Designing a small helical binder for a sugar transporter subunit

A methionine sat on a loop of the target, flanked by two aspartates, offering a greasy side chain in charged surroundings. Nearby lay a largely hydrophobic helix face, preceded by a glycine-containing turn. The protein was subunit IIB of a PTS sugar transporter from Bacillota, and the binder was a 65-residue minibinder. Every structure and binding outcome here was computed rather than measured.

The target sequence: MIKQKIQKIMYCCGNGVGTSLVMQMTIEEALDILGIQDIEVIFGPLSEISSDKADLFVVSQELLGCLGGLPAIGLDDLMDSELAAEQLKSALGIE

The starting binder: MSEKTREMLRRALRVFFEYAREGRVREALDAAEEVLRLAIEKEGEEEEPMRIYLEWRREVLRRFN

Predicted starting complex, target first:
Amino acid sequence: MIKQKIQKIMYCCGNGVGTSLVMQMTIEEALDILGIQDIEVIFGPLSEISSDKADLFVVSQELLGCLGGLPAIGLDDLMDSELAAEQLKSALGIE
Amino acid sequence: MSEKTREMLRRALRVFFEYAREGRVREALDAAEEVLRLAIEKEGEEEEPMRIYLEWRREVLRRFN
């Protein structure tokens, strides 16, 4: 399958504002580690996830099964930006 | 506690301090407790994360009740 360039990431968590902020900071730092500046990152509640919201969805691992086949990854450690960068690198097709 | 986790905890607490300044004290406290738990679980230790959180919490309650 030919994969389109990923230009927008939506992240979700099933917890509160504190966890959401940590995920945001981790994803932003991960993209910075990868040298990526042209991907938009948005947050939305799980109930608003749909194929037209983003090109890739990033969630905590326990939510991955809720995404119904959408292109997604589950972060293994919400506070580990280096691990998140490795996971994003693979998902984004960068190597 | 690792320097990266300490930095993330302090950065998050600075954001939550602003929530409290805006009158959203309960929300700030709840969010801080979530991040404290993540930091403790990540590091496998409680003492330093708890000390940072309690210093922050004391200041929030003193200033914004």

The binder's first helix laid Met8, Arg11, Val15, Phe16 and Tyr19 along the target. From its second helix, Glu34 hydrogen bonded to the target's turn, Val35 and Leu38 made hydrophobic contacts, and Lys42 reached the aspartates. A script substituted binder residues in the best design so far, the incumbent, and each variant was compared with it.

Introducing glycine in place of Ala12, isoleucine in place of both Glu34 and Leu38, and arginine in place of Lys42 sharply decreased predicted affinity. No reliable bound arrangement emerged. Glu34 had hydrogen bonded to the backbone of target Gly16, Gly18 and Thr19, and to the Thr19 side chain. Isoleucine's side chain cannot make such bonds, which may have contributed.

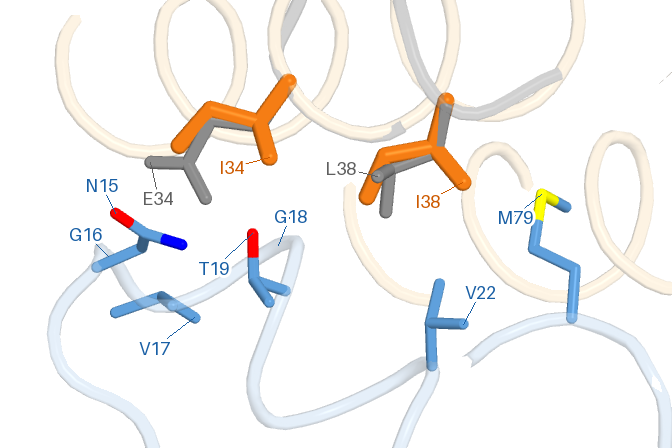
Isoleucines in place of Glu34 and Leu38, overlaid on the earlier pose near target Gly16, Thr19 and Val22, with old side chains gray, new ones orange and target residues blue. Only one of the repeated predictions is pictured each time, with dashes for its possible hydrogen bonds; only those that persist from model to model count as bonds in the text.

Phenylalanine in place of Leu9, glutamate in place of Arg14 and histidine in place of Lys42 were together likely beneficial for binding. Lys42 had formed salt bridges with target Asp77 and Asp80. Histidine instead hydrogen bonded to Asp77 and lay against it, Met79 and Asp80, so a compact polar ring may have suited this mixed surface. Phe9 only grazed target Met79 and Glu14 made no lasting contact, though no substitution was tested alone. This variant became the incumbent.

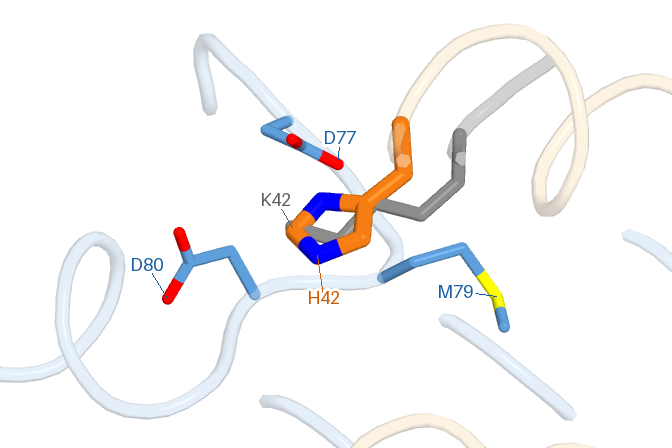
Histidine in place of Lys42, beside target Asp77, Met79 and Asp80.

With leucine in place of Thr5, phenylalanine in place of Met8, asparagine in place of Ala12 and lysine in place of His42, the target was expected to be bound far worse. The binder found no convincing position. Ala12 had rested on target Met25, a poor partner for a polar amide, but the cause could not be separated from the other changes.

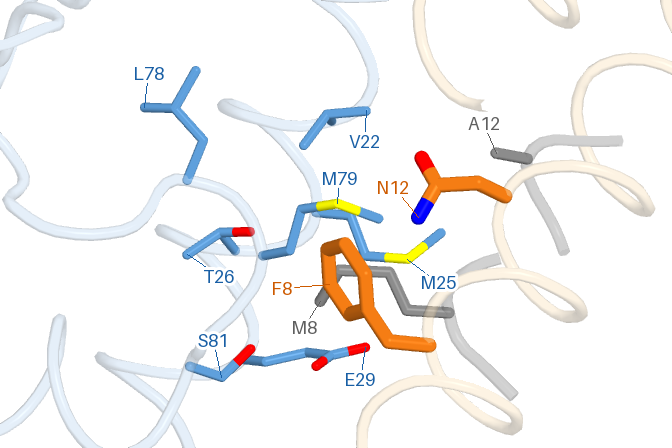
Phenylalanine in place of Met8 and asparagine in place of Ala12, near target Val22, Met25 and Met79.

Carrying leucine in place of Met8, lysine in place of Val15, alanine in place of Glu34 and phenylalanine in place of Leu38, the binder was greatly impaired in modelled binding. Its placement became uncertain. Alanine removed the carboxylate that had held the target's turn, and lysine put a charge where valine had met target Leu21. Either could have been costly.

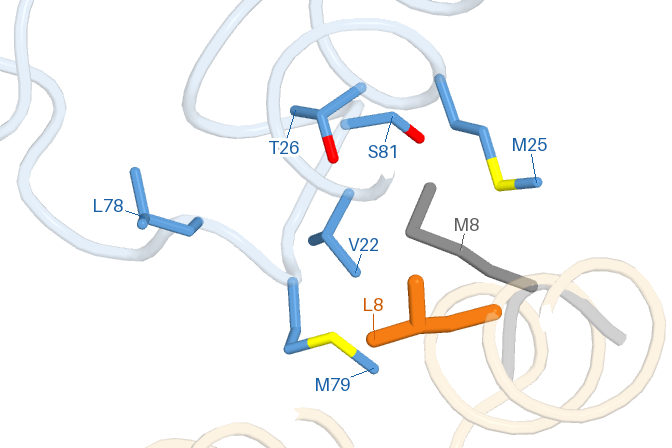
Leucine in place of Met8, overlaid on the earlier pose near target Met25, Thr26 and Met79.

Per the model, asparagine in place of Lys4, tryptophan in place of both Met8 and Tyr19, and isoleucine in place of Glu27 probably lowered affinity a great deal. There was no dependable complex to inspect. Asparagine could not keep Lys4's salt bridge with target Glu82, and tryptophan may have been too bulky where Met8 had fitted against target Met25, Thr26 and Met79.

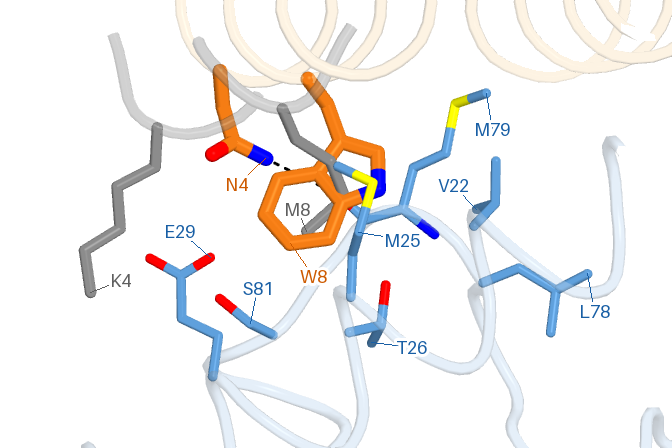
Tryptophan in place of Met8 and asparagine in place of Lys4, with target Met25, Thr26, Met79 and Ser81.

Introducing isoleucine in place of Val15, tyrosine in place of Phe16 and valine in place of Leu38 strongly decreased computed affinity. Ile15 still met target Leu21, and Tyr16 added a hydrogen bond to the backbone of target Gly18. The shorter Val38, however, kept target Leu78 and Met79 while losing Val22, and the binder's Met8 and Ala12 also lost contacts. The new bond apparently did not make up for looser packing.

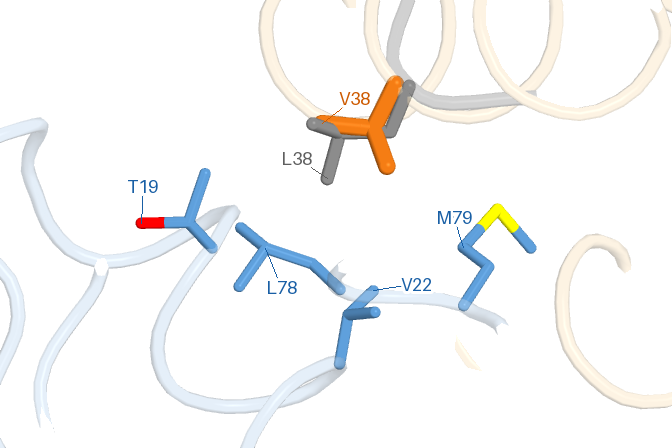
Valine in place of Leu38, among target Val22, Leu78 and Met79.

Leucine in place of Phe16, with tyrosine in place of both Glu27 and Leu38, was likely detrimental to binding. Leu16 held target Leu21 but no longer reached Gly18, while Tyr27 settled against target Val17. Tyr38 gained a hydrogen bond to target Thr19 and, like valine before it, lost Val22. That suggested leucine's shape mattered as well as its size.

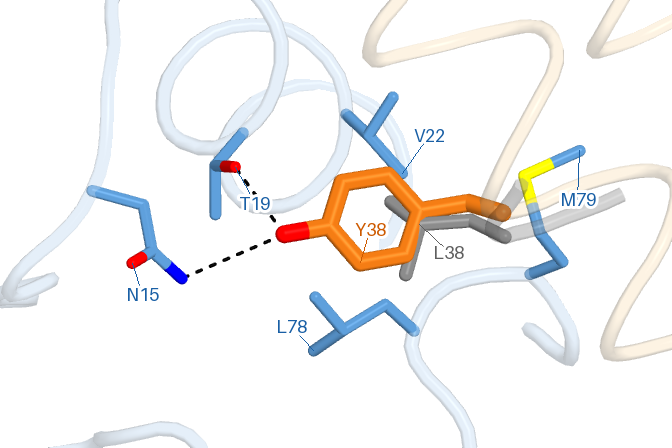
Tyrosine in place of Leu38, near target Thr19, Val22, Leu78 and Met79.

Following the introduction of tyrosine in place of Phe9, alanine in place of Glu27, leucine in place of Val35 and asparagine in place of Leu38, predicted binding was much worse than the incumbent's. No trustworthy pose was found. Val35 had sat close against target Gly18 and Val22, perhaps leaving little room for leucine, and asparagine brought polarity to Leu38's hydrophobic surroundings.

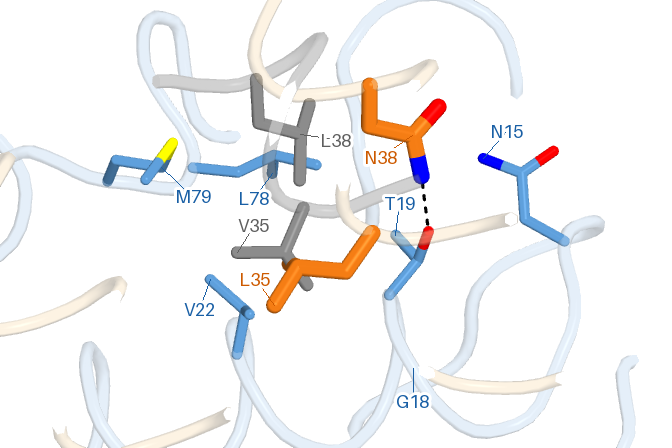
Asparagine in place of Leu38 and leucine in place of Val35, near target Gly18, Val22 and Leu78.

Carrying tyrosine in place of Lys4, methionine in place of Thr5, leucine in place of Tyr19 and arginine in place of His42, the binder was severely impaired in predicted binding. It could not be placed with confidence. The salt bridge to target Glu82 was no longer possible, and arginine, although complementary to the target's aspartates, may have fitted less neatly than histidine.

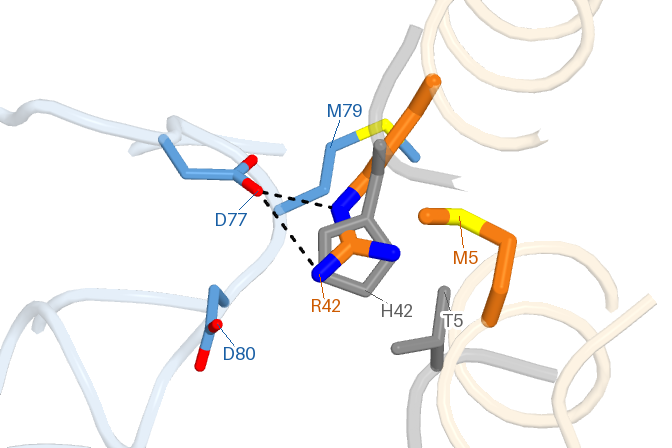
Arginine in place of His42 and methionine in place of Thr5, beside target Asp77, Met79 and Asp80.

According to the model, proline in place of Lys4, alanine in place of Arg11, leucine in place of Ala31 and arginine in place of His42 probably lowered affinity steeply. The docking was again unresolved. Proline gave up Lys4's charge and could have disturbed the first helix, while leucine added bulk where Ala31 had skimmed target Val17 and Gly18.

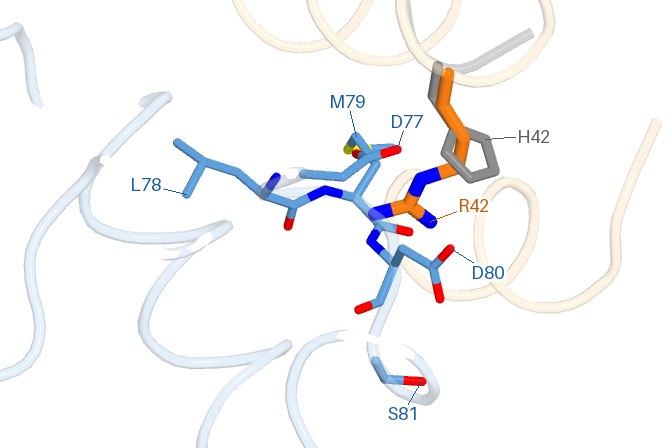
Arginine in place of His42, overlaid on the earlier pose near target Asp77, Met79 and Asp80.

Introducing serine in place of Ala12, phenylalanine in place of Leu38 and arginine in place of Ala39 greatly decreased expected affinity, leaving no credible complex. Leu38 and Ala39 had both bordered target Met79, so enlarging them together may have crowded it. Serine also set a hydroxyl where alanine had met target Met25.

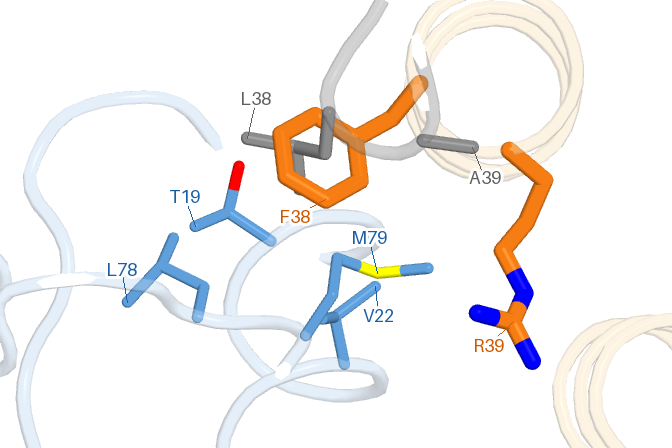
Phenylalanine in place of Leu38 and arginine in place of Ala39, near target Val22, Leu78 and Met79.

Phenylalanine in place of Met8, valine in place of Ala12 and alanine in place of Leu38 were likely very detrimental to binding. The first helix actually gained contact, with Phe8 adding target Val22 and Glu29, and Val12 adding Val22. But Ala38 retained only target Met79, surrendering Val22 and Leu78. That loss plausibly outweighed the gains.

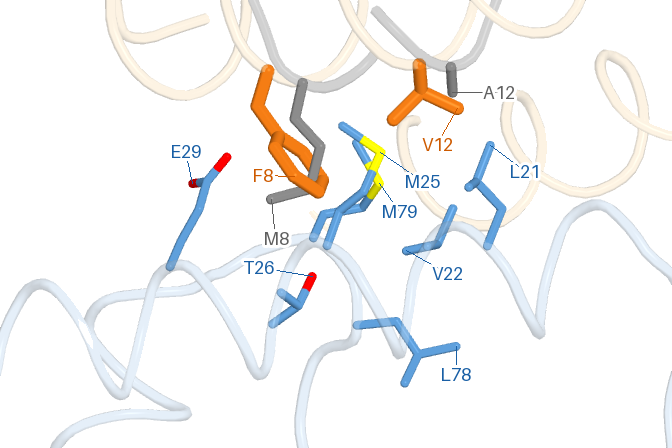
Phenylalanine in place of Met8 and valine in place of Ala12, with target Val22, Met25, Glu29 and Met79.

With tyrosine in place of Arg11, lysine in place of Glu27, leucine in place of Ala31 and arginine in place of Glu34, the target was predicted to be bound far more weakly. The model settled on no reliable pose. Backbone amides at the start of a helix generally welcome a carboxylate, so reversing the charge at Glu34, beside target Gly18 and Thr19, was a natural suspect.

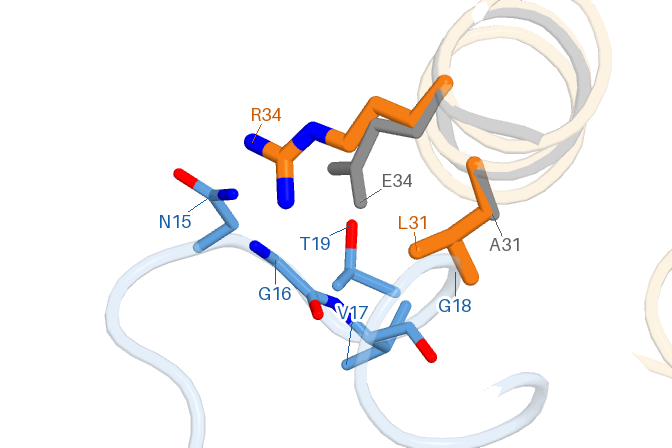
Arginine in place of Glu34 and leucine in place of Ala31, overlaid on the earlier pose near target Gly16, Gly18 and Thr19.

Carrying arginine in place of Thr5, phenylalanine in place of Met8 and lysine in place of His42, the binder was impaired in computed binding. Arg5 formed a salt bridge with target Asp77, and Phe8 reached target Val22. Lys42 hydrogen bonded to the backbone of target Asp76 but lacked histidine's contacts with Met79 and Asp80. The unchanged Leu38 lost target Val22, Leu78 and Met79, suggesting that the second helix had shifted.

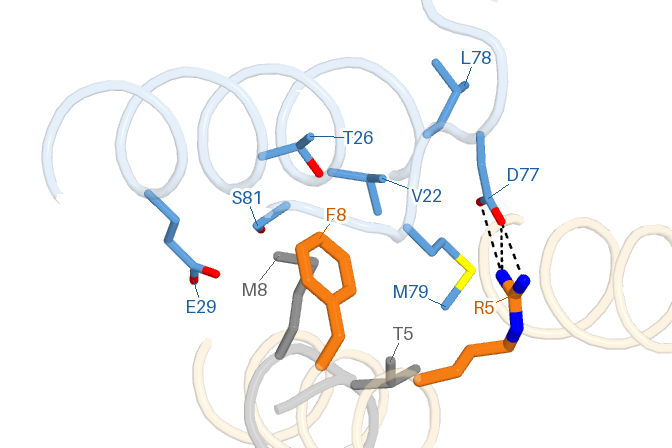
Phenylalanine in place of Met8 and arginine in place of Thr5, near target Val22, Asp77 and Met79.

Per the model, phenylalanine in place of Met8, leucine in place of Ala12, methionine in place of Phe17 and lysine in place of Glu41 probably boosted affinity. Phe8 traded target Thr26 for Val22 while keeping Met25 and Met79. Leu12 spanned target Leu21, Val22 and Met25, where alanine had reached only Met25. The binder's Met17 and Lys41 made no persistent contact with the target. Fuller hydrophobic coverage, with Leu38 and His42 intact this time, was a plausible explanation. All these substitutions passed into the new incumbent.

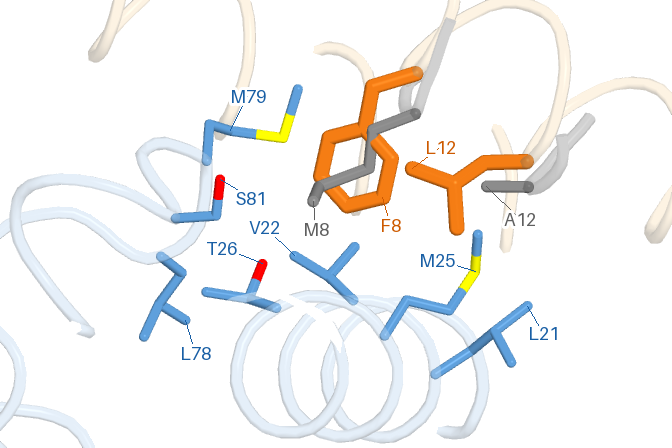
Phenylalanine in place of Met8 and leucine in place of Ala12, with target Leu21, Val22, Met25 and Met79.

Introducing asparagine in place of Leu12, threonine in place of Val15, phenylalanine in place of Ala39 and serine in place of Glu45 sharply decreased modelled affinity. No well-defined complex remained. Leu12 and Val15 had both covered target Leu21, and polar replacements would be expected to serve that greasy surface poorly.

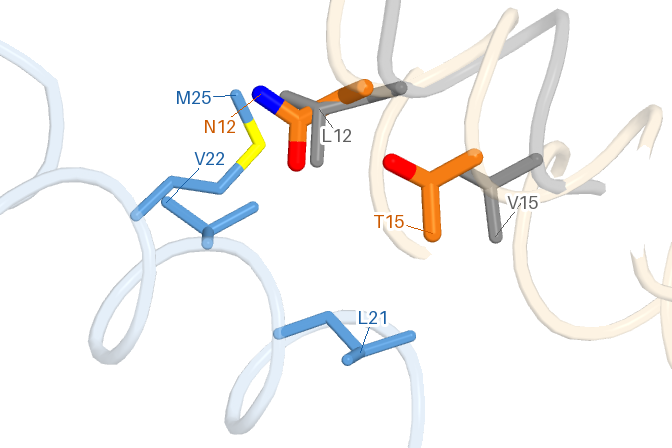
Asparagine in place of Leu12 and threonine in place of Val15, near target Leu21, Val22 and Met25.

Valine in place of Phe8, leucine in place of Phe16, and glycine in place of both Leu38 and Ala39 were likely highly detrimental to binding. Val8 reached only target Met79, Leu16 merely brushed target Leu21, and Gly38 made no lasting contact. Glu34 lost its bond to the backbone of target Thr19, and His42 its bond to target Asp77. Shrinking the hydrophobic core seemed to have loosened the polar contacts too.

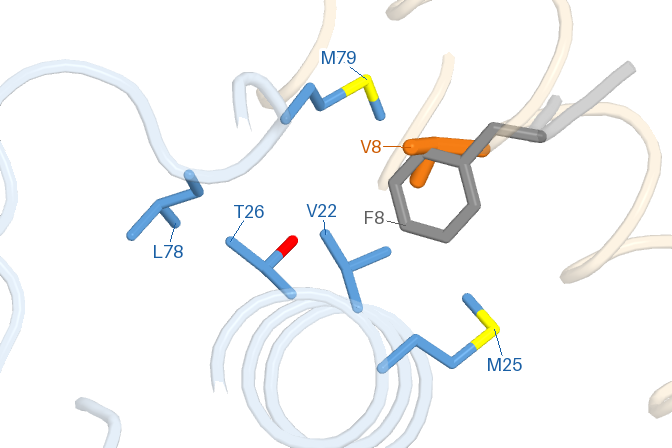
Valine in place of Phe8, near target Val22, Met25 and Met79.

The best design overall was therefore the incumbent carrying Phe8, Phe9, Leu12, Glu14, Met17, Lys41 and His42, which was predicted to bind far better than the start, with a confidently modelled interface.

Its sequence: MSEKTREFFRRLLEVFMEYAREGRVREALDAAEEVLRLAIKHEGEEEEPMRIYLEWRREVLRRFN

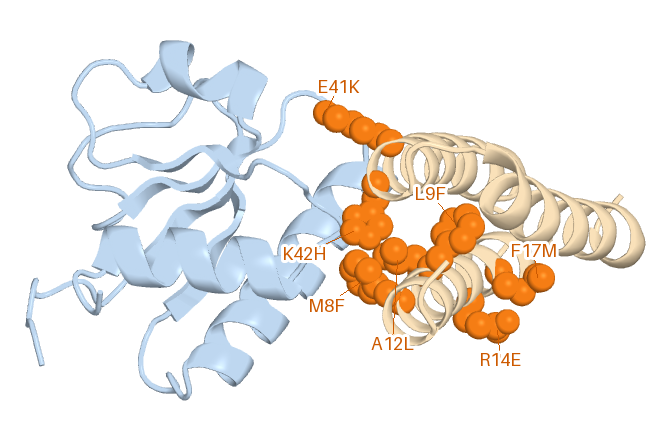
The final complex, with the target pale blue, the binder pale orange and side chains that differ from the start as orange spheres.

For this target, the predictions favored a well-filled hydrophobic center with polar anchors around it, although the substitutions always came in groups. Phenylalanine at binder position 8 and leucine at 12 covered the target surface formed by Leu21, Val22, Met25 and Met79, supported by the binder's Val15, Phe16 and Val35. Leucine at 38 linked target Val22 to Leu78 and Met79, and every variant that replaced it fared worse. The favored anchors were glutamate at 34 for the target's turn, histidine at 42 for target Asp77, and lysine at 4 for target Glu82. The predictions argued against polar side chains at 12 and 15, added bulk at 31 and 39, removing the carboxylate at 34, and giving up central packing for an extra hydrogen bond or salt bridge.